# Designing an antibody Fv against flagellar protein FliT

The target is flagellar protein FliT from Desulfovibrionaceae: MSQCMNLLAQALDAGERELECIASGEVDGIEEAAQERGRLIEEAWSLRETEQVSVDELLEKLQKLKSMQGKLSREARSLHSNLSEDISRMKKQGRRLAGYHKATKVTPLYSRFVSKQG

The starting Fv, numbered sequentially along each chain: VH: EVQLQESGPGLVKPSETLSLTCTVSGFSVNYFAVSWVRQPPGKGLEWLGVMFSDGNTNYNSVFKSRLTISKDNSKNQVSLKLSSVTAADTAVYYCARTFESSSRFSYWGQGTLVTVSS VL: DIVLTQSPDSLAVSLGERATINCRASESLTSNNINSLHWFQQKPGQPPKLLIYRASTRESGIPDRFSGSGSRTDFTLTISSLQAEDVAVYYCHQVFSSSQTFGGGTKVEIK

Predicted structure:
Amino acid sequence: MSQCMNLLAQALDAGERELECIASGEVDGIEEAAQERGRLIEEAWSLRETEQVSVDELLEKLQKLKSMQGKLSREARSLHSNLSEDISRMKKQGRRLAGYHKATKVTPLYSRFVSKQG
Amino acid sequence: EVQLQESGPGLVKPSETLSLTCTVSGFSVNYFAVSWVRQPPGKGLEWLGVMFSDGNTNYNSVFKSRLTISKDNSKNQVSLKLSSVTAADTAVYYCARTFESSSRFSYWGQGTLVTVSS
Amino acid sequence: DIVLTQSPDSLAVSLGERATINCRASESLTSNNINSLHWFQQKPGQPPKLLIYRASTRESGIPDRFSGSGSRTDFTLTISSLQAEDVAVYYCHQVFSSSQTFGGGTKVEIK
Repeated sequence: MSQCMNLLAQALDAGERELECIASGEVDGIEEAAQERGRLIEEAWSLRETEQVSVDELLEKLQKLKSMQGKLSREARSLHSNLSEDISRMKKQGRRLAGYHKATKVTPLYSRFVSKQG
Repeated sequence: EVQLQESGPGLVKPSETLSLTCTVSGFSVNYFAVSWVRQPPGKGLEWLGVMFSDGNTNYNSVFKSRLTISKDNSKNQVSLKLSSVTAADTAVYYCARTFESSSRFSYWGQGTLVTVSS
Repeated sequence: DIVLTQSPDSLAVSLGERATINCRASESLTSNNINSLHWFQQKPGQPPKLLIYRASTRESGIPDRFSGSGSRTDFTLTISSLQAEDVAVYYCHQVFSSSQTFGGGTKVEIK
């Protein structure tokens, strides 16, 4: 019970670090935070079946994680758009941007559980 | 770089409405909460309320009848209004970036003194 | 509202010695092993600074001489070896309820 909820709270913390990295353009930090968020959700999910978890508390955490995923997806699309423009500008200048591709491909585990997302 | 700046009139007459604006940079009010805290001269901290990224609010129950917190997403601003002020509302007013998962205040503005005097 | 009672109101400690600050809540701040209590330091003329969140987790950049402990209603901030720059007022802050509150503060001075 408490370990599952504790892990989900930690996943929300990692998601907020991920948002902070996107906002600041720290591309490597995005991947690290996204990987940690995914790991925590998977661990919490495996413990859910062995713990007596309040359905209402679980639903609250899952809804917050879904909302977090929405924020992350919007910011990742914005970062991708900005980088595509920068890449076009850099092709004129002969430069490459590093690290972007890794940051835009993270899919959180909870979306398989709550609902399919596009 | 994360920055918060409180602004507004430094002097407010009794019975009128105190109005302050927190202008933020380095993060978006669409993704982080912003809290208001005040400190009367020589006294302790008083939590006033929080504006969540989704537009919801929580208020200190003592101030709830007089307090409104609002935001303008396009200007990256969060505003505070406190109606029917008295000398007891004289304080330094702070805004702070708030992580929604832990409700911790990671960055604070420098604060602005508001004096309620005729 | 949840009342936070800090003790002592003020504390004088010799350099290098331990300072201990207590915060007691009028109701439990613990749910699912999550302690919804934070500690702040405030020096004169400055905004507060977060030291510890969720009772025991140090914020980034906070020296390891600061530690927090406790659960439910009883929480402690410890400064293991007081330094001159630690002279400040310390506040506990509960975020368990939607109406958040601060403790009254504890002033720490050099003896």

All structures and binding effects here, however plausible, are computed rather than measured.

## The heavy-chain loops

Trial 1 is heavy R97K, in CDR-H3, where the arginine forms a salt bridge with target E20. The predicted effect is positive, and the variant becomes the parent sequence, the basis for further edits. Lysine keeps the bridge and also packs against E20, while heavy F99 reaches E20 and heavy Y31 gains a backbone hydrogen bond to target K71. The slimmer cation may let its neighbors settle closer.

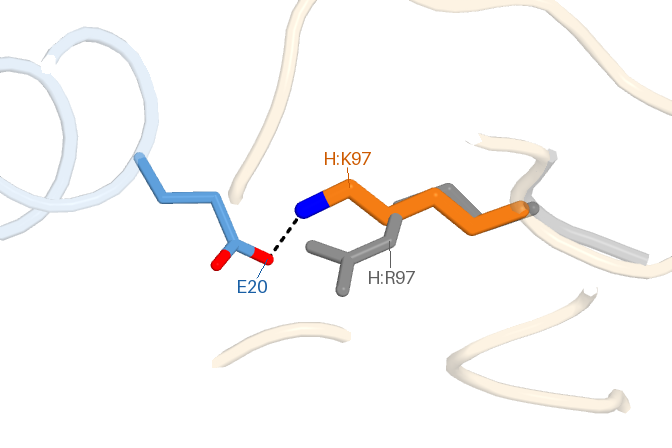
Heavy R97K beside target E20, with the old side chain gray, the new one orange and target residues blue. In every panel, a dashed line is a polar contact in that particular model; the text goes by what most predictions agree on, which may be fewer bonds.

Trial 2, heavy S101G, changes a CDR-H3 serine that packs against target L12 and D13 and hydrogen-bonds to D13 and E16. It ranks far worse. The variant cannot be placed reliably on the target, probably because glycine removes a hydroxyl suited to these carboxylates and loosens the loop.

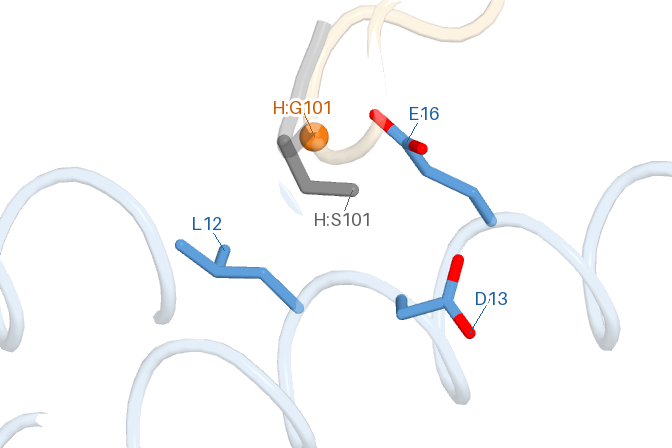
Heavy S101G with target L12, D13 and E16.

Trial 3 is heavy E100L. The glutamate forms a salt bridge with target K71, and its backbone bonds to target E16. The result is a large predicted loss. No dependable binding mode emerges, plausibly because leucine cannot answer the charge of K71.

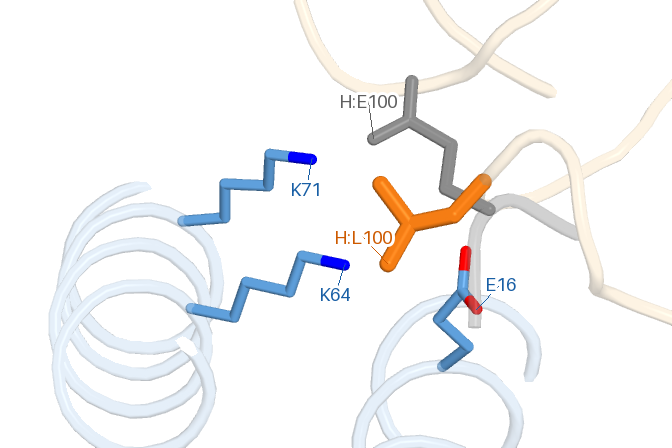
Heavy E100L, overlaid on the parent's pose, with target E16, K64 and K71.

Trial 4 combines heavy Y31F + heavy S101D + light N32D. Heavy Y31 rests against target K71 and E75, heavy S101 bonds to target D13 and E16, and light N32 packs on target S2 and M5 and bonds to E57. The set is predicted to be very damaging, and the complex becomes uncertain. Both new aspartates would face acidic residues, so repulsion is likely, although no single edit can be blamed.

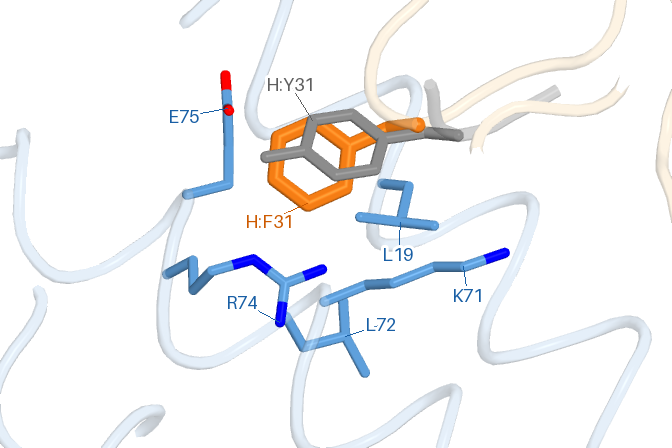
Heavy Y31F, one of the combined edits, near target L19, K71 and E75.

Trial 5, heavy S102G, alters a CDR-H3 serine that only grazes target D13. The predicted effect is strongly negative, with no trustworthy placement. So faint a contact does not explain this; glycine may make the loop too flexible.

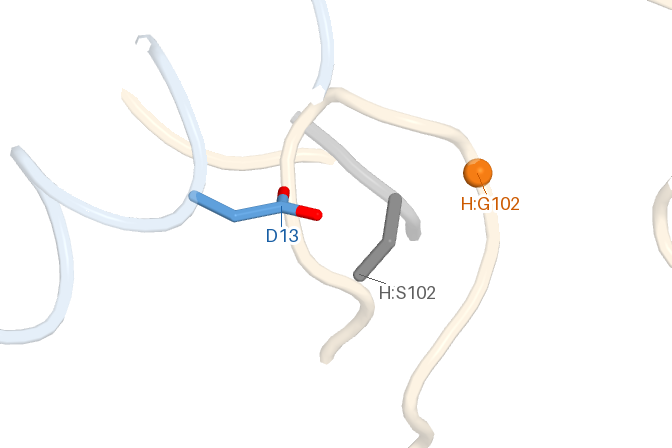
Heavy S102G near target D13.

Trial 6 is heavy Y31I, in CDR-H1, where the tyrosine packs against target K71 and E75 and bonds to K71 through its backbone. The variant ranks better and becomes the parent sequence. Isoleucine preserves these contacts and adds packing on target L19. A compact aliphatic group seems to suit the surface formed by that leucine and the carbon stems of the charged residues.

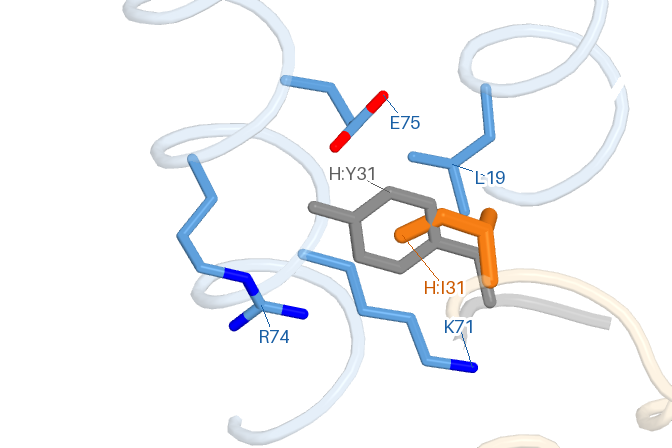
Heavy Y31I with target L19, K71, R74 and E75.

## CDR-L1 and the contacts around target K71

Trial 7, light I34L, changes a CDR-L1 residue lying against target N6. It is predicted to be advantageous and is carried forward. Leucine still packs on N6, and light N33 loses a backbone hydrogen bond to that residue, so the contacts offer no clear reason for the gain.

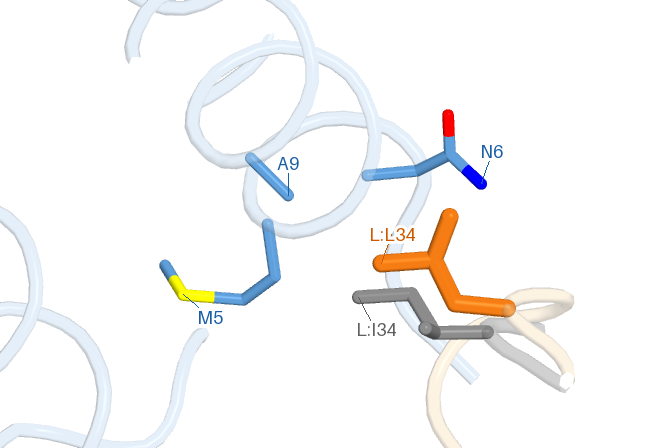
Light I34L with target M5, N6 and A9.

Trial 8 is heavy S53W, at a CDR-H2 serine that hydrogen-bonds to target K71. The variant ranks far below the parent sequence. Tryptophan packs on K71 in place of that bond, the salt bridge from heavy E100 disappears, and light N32 loses its bond to the backbone of target S2. The bulky ring probably crowds the lysine away from its polar partners.

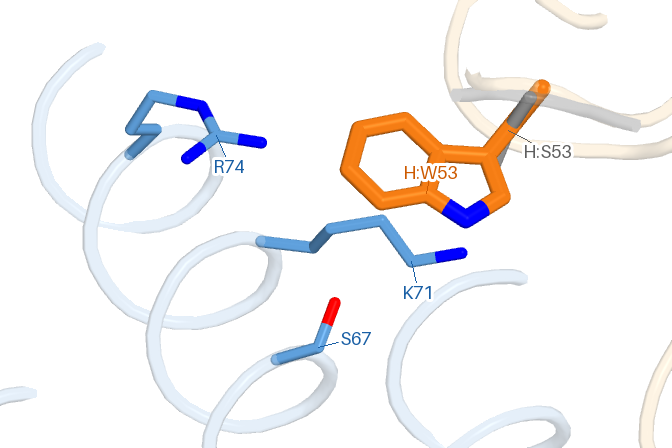
Heavy S53W with target S67, K71 and R74.

Trial 9 combines heavy N30T + light S31K + light Y53W. Heavy N30 only brushes target K71, and neither light residue has a lasting target contact. Together they give a predicted gain and enter the parent sequence. Light K31 forms a salt bridge with target E57, the framework residue light W53 packs on target D13, and heavy T30 remains marginal. The longer side chains plausibly widen the interface, but the credit cannot be divided among the edits.

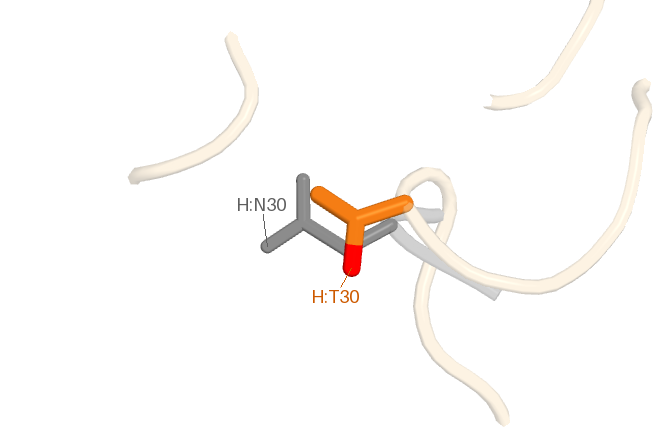
Heavy N30T, with no target residue close enough to be drawn.

Trial 10 is light N32L. In the current parent sequence, this asparagine packs on target S2 and M5, bonds to the backbone of S2, and uses its own backbone to bond to target N6. The predicted effect is negative. Leucine touches S2, M5 and E57 but makes neither hydrogen bond, while light N33 and L34 lose their packing on target M1 and N6. The amide appears to hold the loop against the target's N-terminal end.

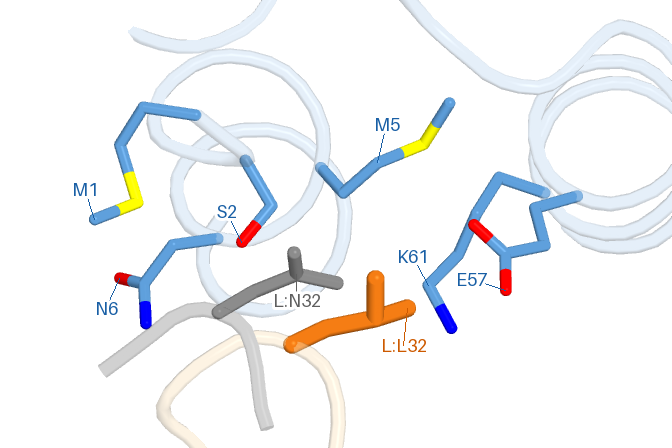
Light N32L with target S2, M5, N6 and E57.

Trial 11, light N33E, replaces a residue that leans on target M1. The edit is predicted to be tolerated, with essentially no change in rank, and the parent sequence stays. Glutamate touches M1 too, suggesting that this contact depends little on charge.

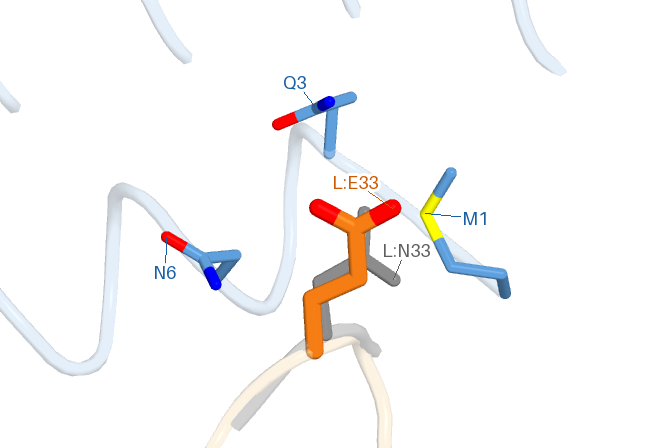
Light N33E with target M1, Q3 and N6.

## CDR-H3 and the acidic helix face

Trial 12 combines heavy S101R + heavy Y107D + light K31T. Heavy S101 sits against target L12, D13 and E16, heavy Y107 skims target E20, and light K31 pairs with target E57. The combination brings a large predicted loss. Heavy R101 forms a salt bridge with D13 and bonds to the backbone of target A9, but heavy D107 and light T31 make no stable contact. The Fv shifts: heavy R104 replaces heavy K97 as the partner of E20, and heavy F32 leaves target L19 and E20. Arginine may be too large here, though the other edits, including the lost bridge to E57, could also be responsible.

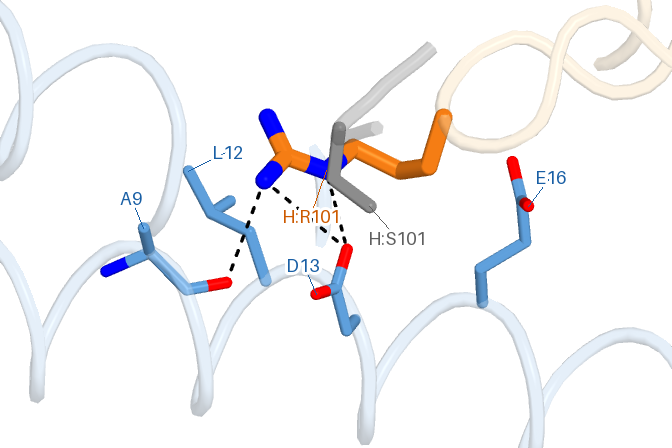
Heavy S101R, one of the combined edits, with target A9, L12, D13 and E16.

Trial 13 is heavy E100H, at the glutamate that pairs with target K71 and bonds through its backbone to target E16. It ranks much worse. Histidine keeps the backbone bond and adds another hydrogen bond to E16, but the salt bridge is gone. The extra bond apparently cannot replace the charge pair.

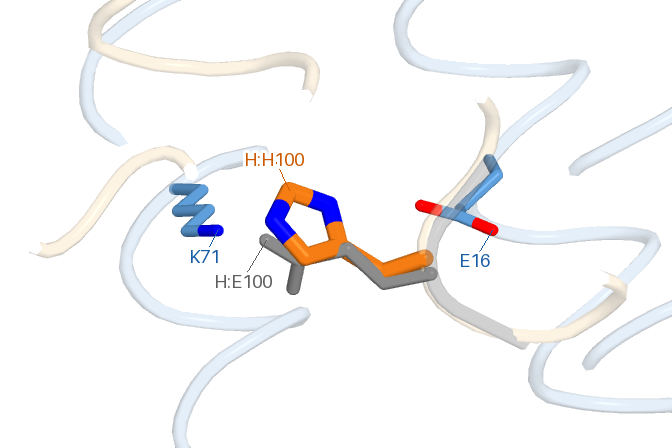
Heavy E100H with target E16 and K71.

Trial 14, heavy S101T, changes the serine that packs on target L12 and D13 and bonds to D13 and E16. The predicted effect is neutral, so the parent sequence keeps serine. Threonine retains the hydrogen bonds and packs on L12 and E16. Set beside glycine, this suggests that a small hydroxyl-bearing side chain is what matters.

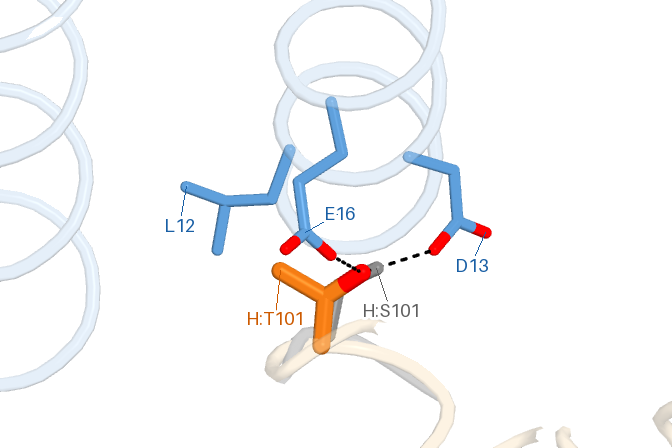
Heavy S101T with target L12, D13 and E16.

Trial 15 is heavy E100T, again at the residue linking target E16 and K71. It is predicted to be severely damaging. The variant has no convincing bound arrangement. Leucine, histidine and threonine differ in shape and polarity, but all lack a negative charge, which points to the bridge with K71 as the key feature.

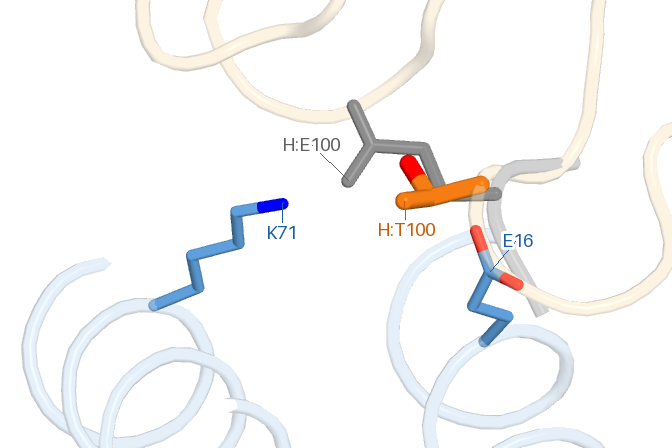
Heavy E100T, overlaid on the parent's pose, with target E16 and K71.

## What FliT wants from a binder

The best design comes from trial 9 and carries heavy N30T + Y31I + R97K and light S31K + I34L + Y53W. It ranks far above the start, and its interface is predicted with confidence.

Its sequence is: VH: EVQLQESGPGLVKPSETLSLTCTVSGFSVTIFAVSWVRQPPGKGLEWLGVMFSDGNTNYNSVFKSRLTISKDNSKNQVSLKLSSVTAADTAVYYCAKTFESSSRFSYWGQGTLVTVSS VL: DIVLTQSPDSLAVSLGERATINCRASESLTKNNLNSLHWFQQKPGQPPKLLIWRASTRESGIPDRFSGSGSRTDFTLTISSLQAEDVAVYYCHQVFSSSQTFGGGTKVEIK

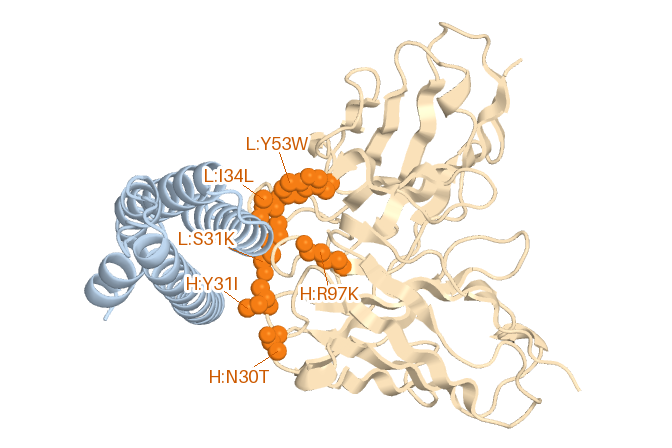
The final complex, with the target pale blue, the binder pale orange and side chains that differ from the start as orange spheres.

The predictions favor a CDR-H3 matched to the target's charges: lysine at heavy 97 for target E20, glutamate at heavy 100 for target K71, and serine or threonine at heavy 101 for target D13 and E16. Heavy S53 gives K71 a small polar partner. Around these, heavy I31, F32 and F99 provide hydrophobic packing across target E16, L19, E20, K71 and E75.

On the light chain, they favor asparagine at 32 and leucine at 34 against target S2, M5 and N6, while position 33 accepts asparagine or glutamate. Light R54 pairs with target D13. Light K31 beside target E57 and light W53 on D13 are supported only as part of a combined change.

The predictions argue against removing the charge at heavy 100, placing glycine at heavy 101 or 102, adding a bulky ring at heavy 53, or making light 32 hydrophobic. Less certainly, they discourage new acidic side chains facing the target's carboxylates.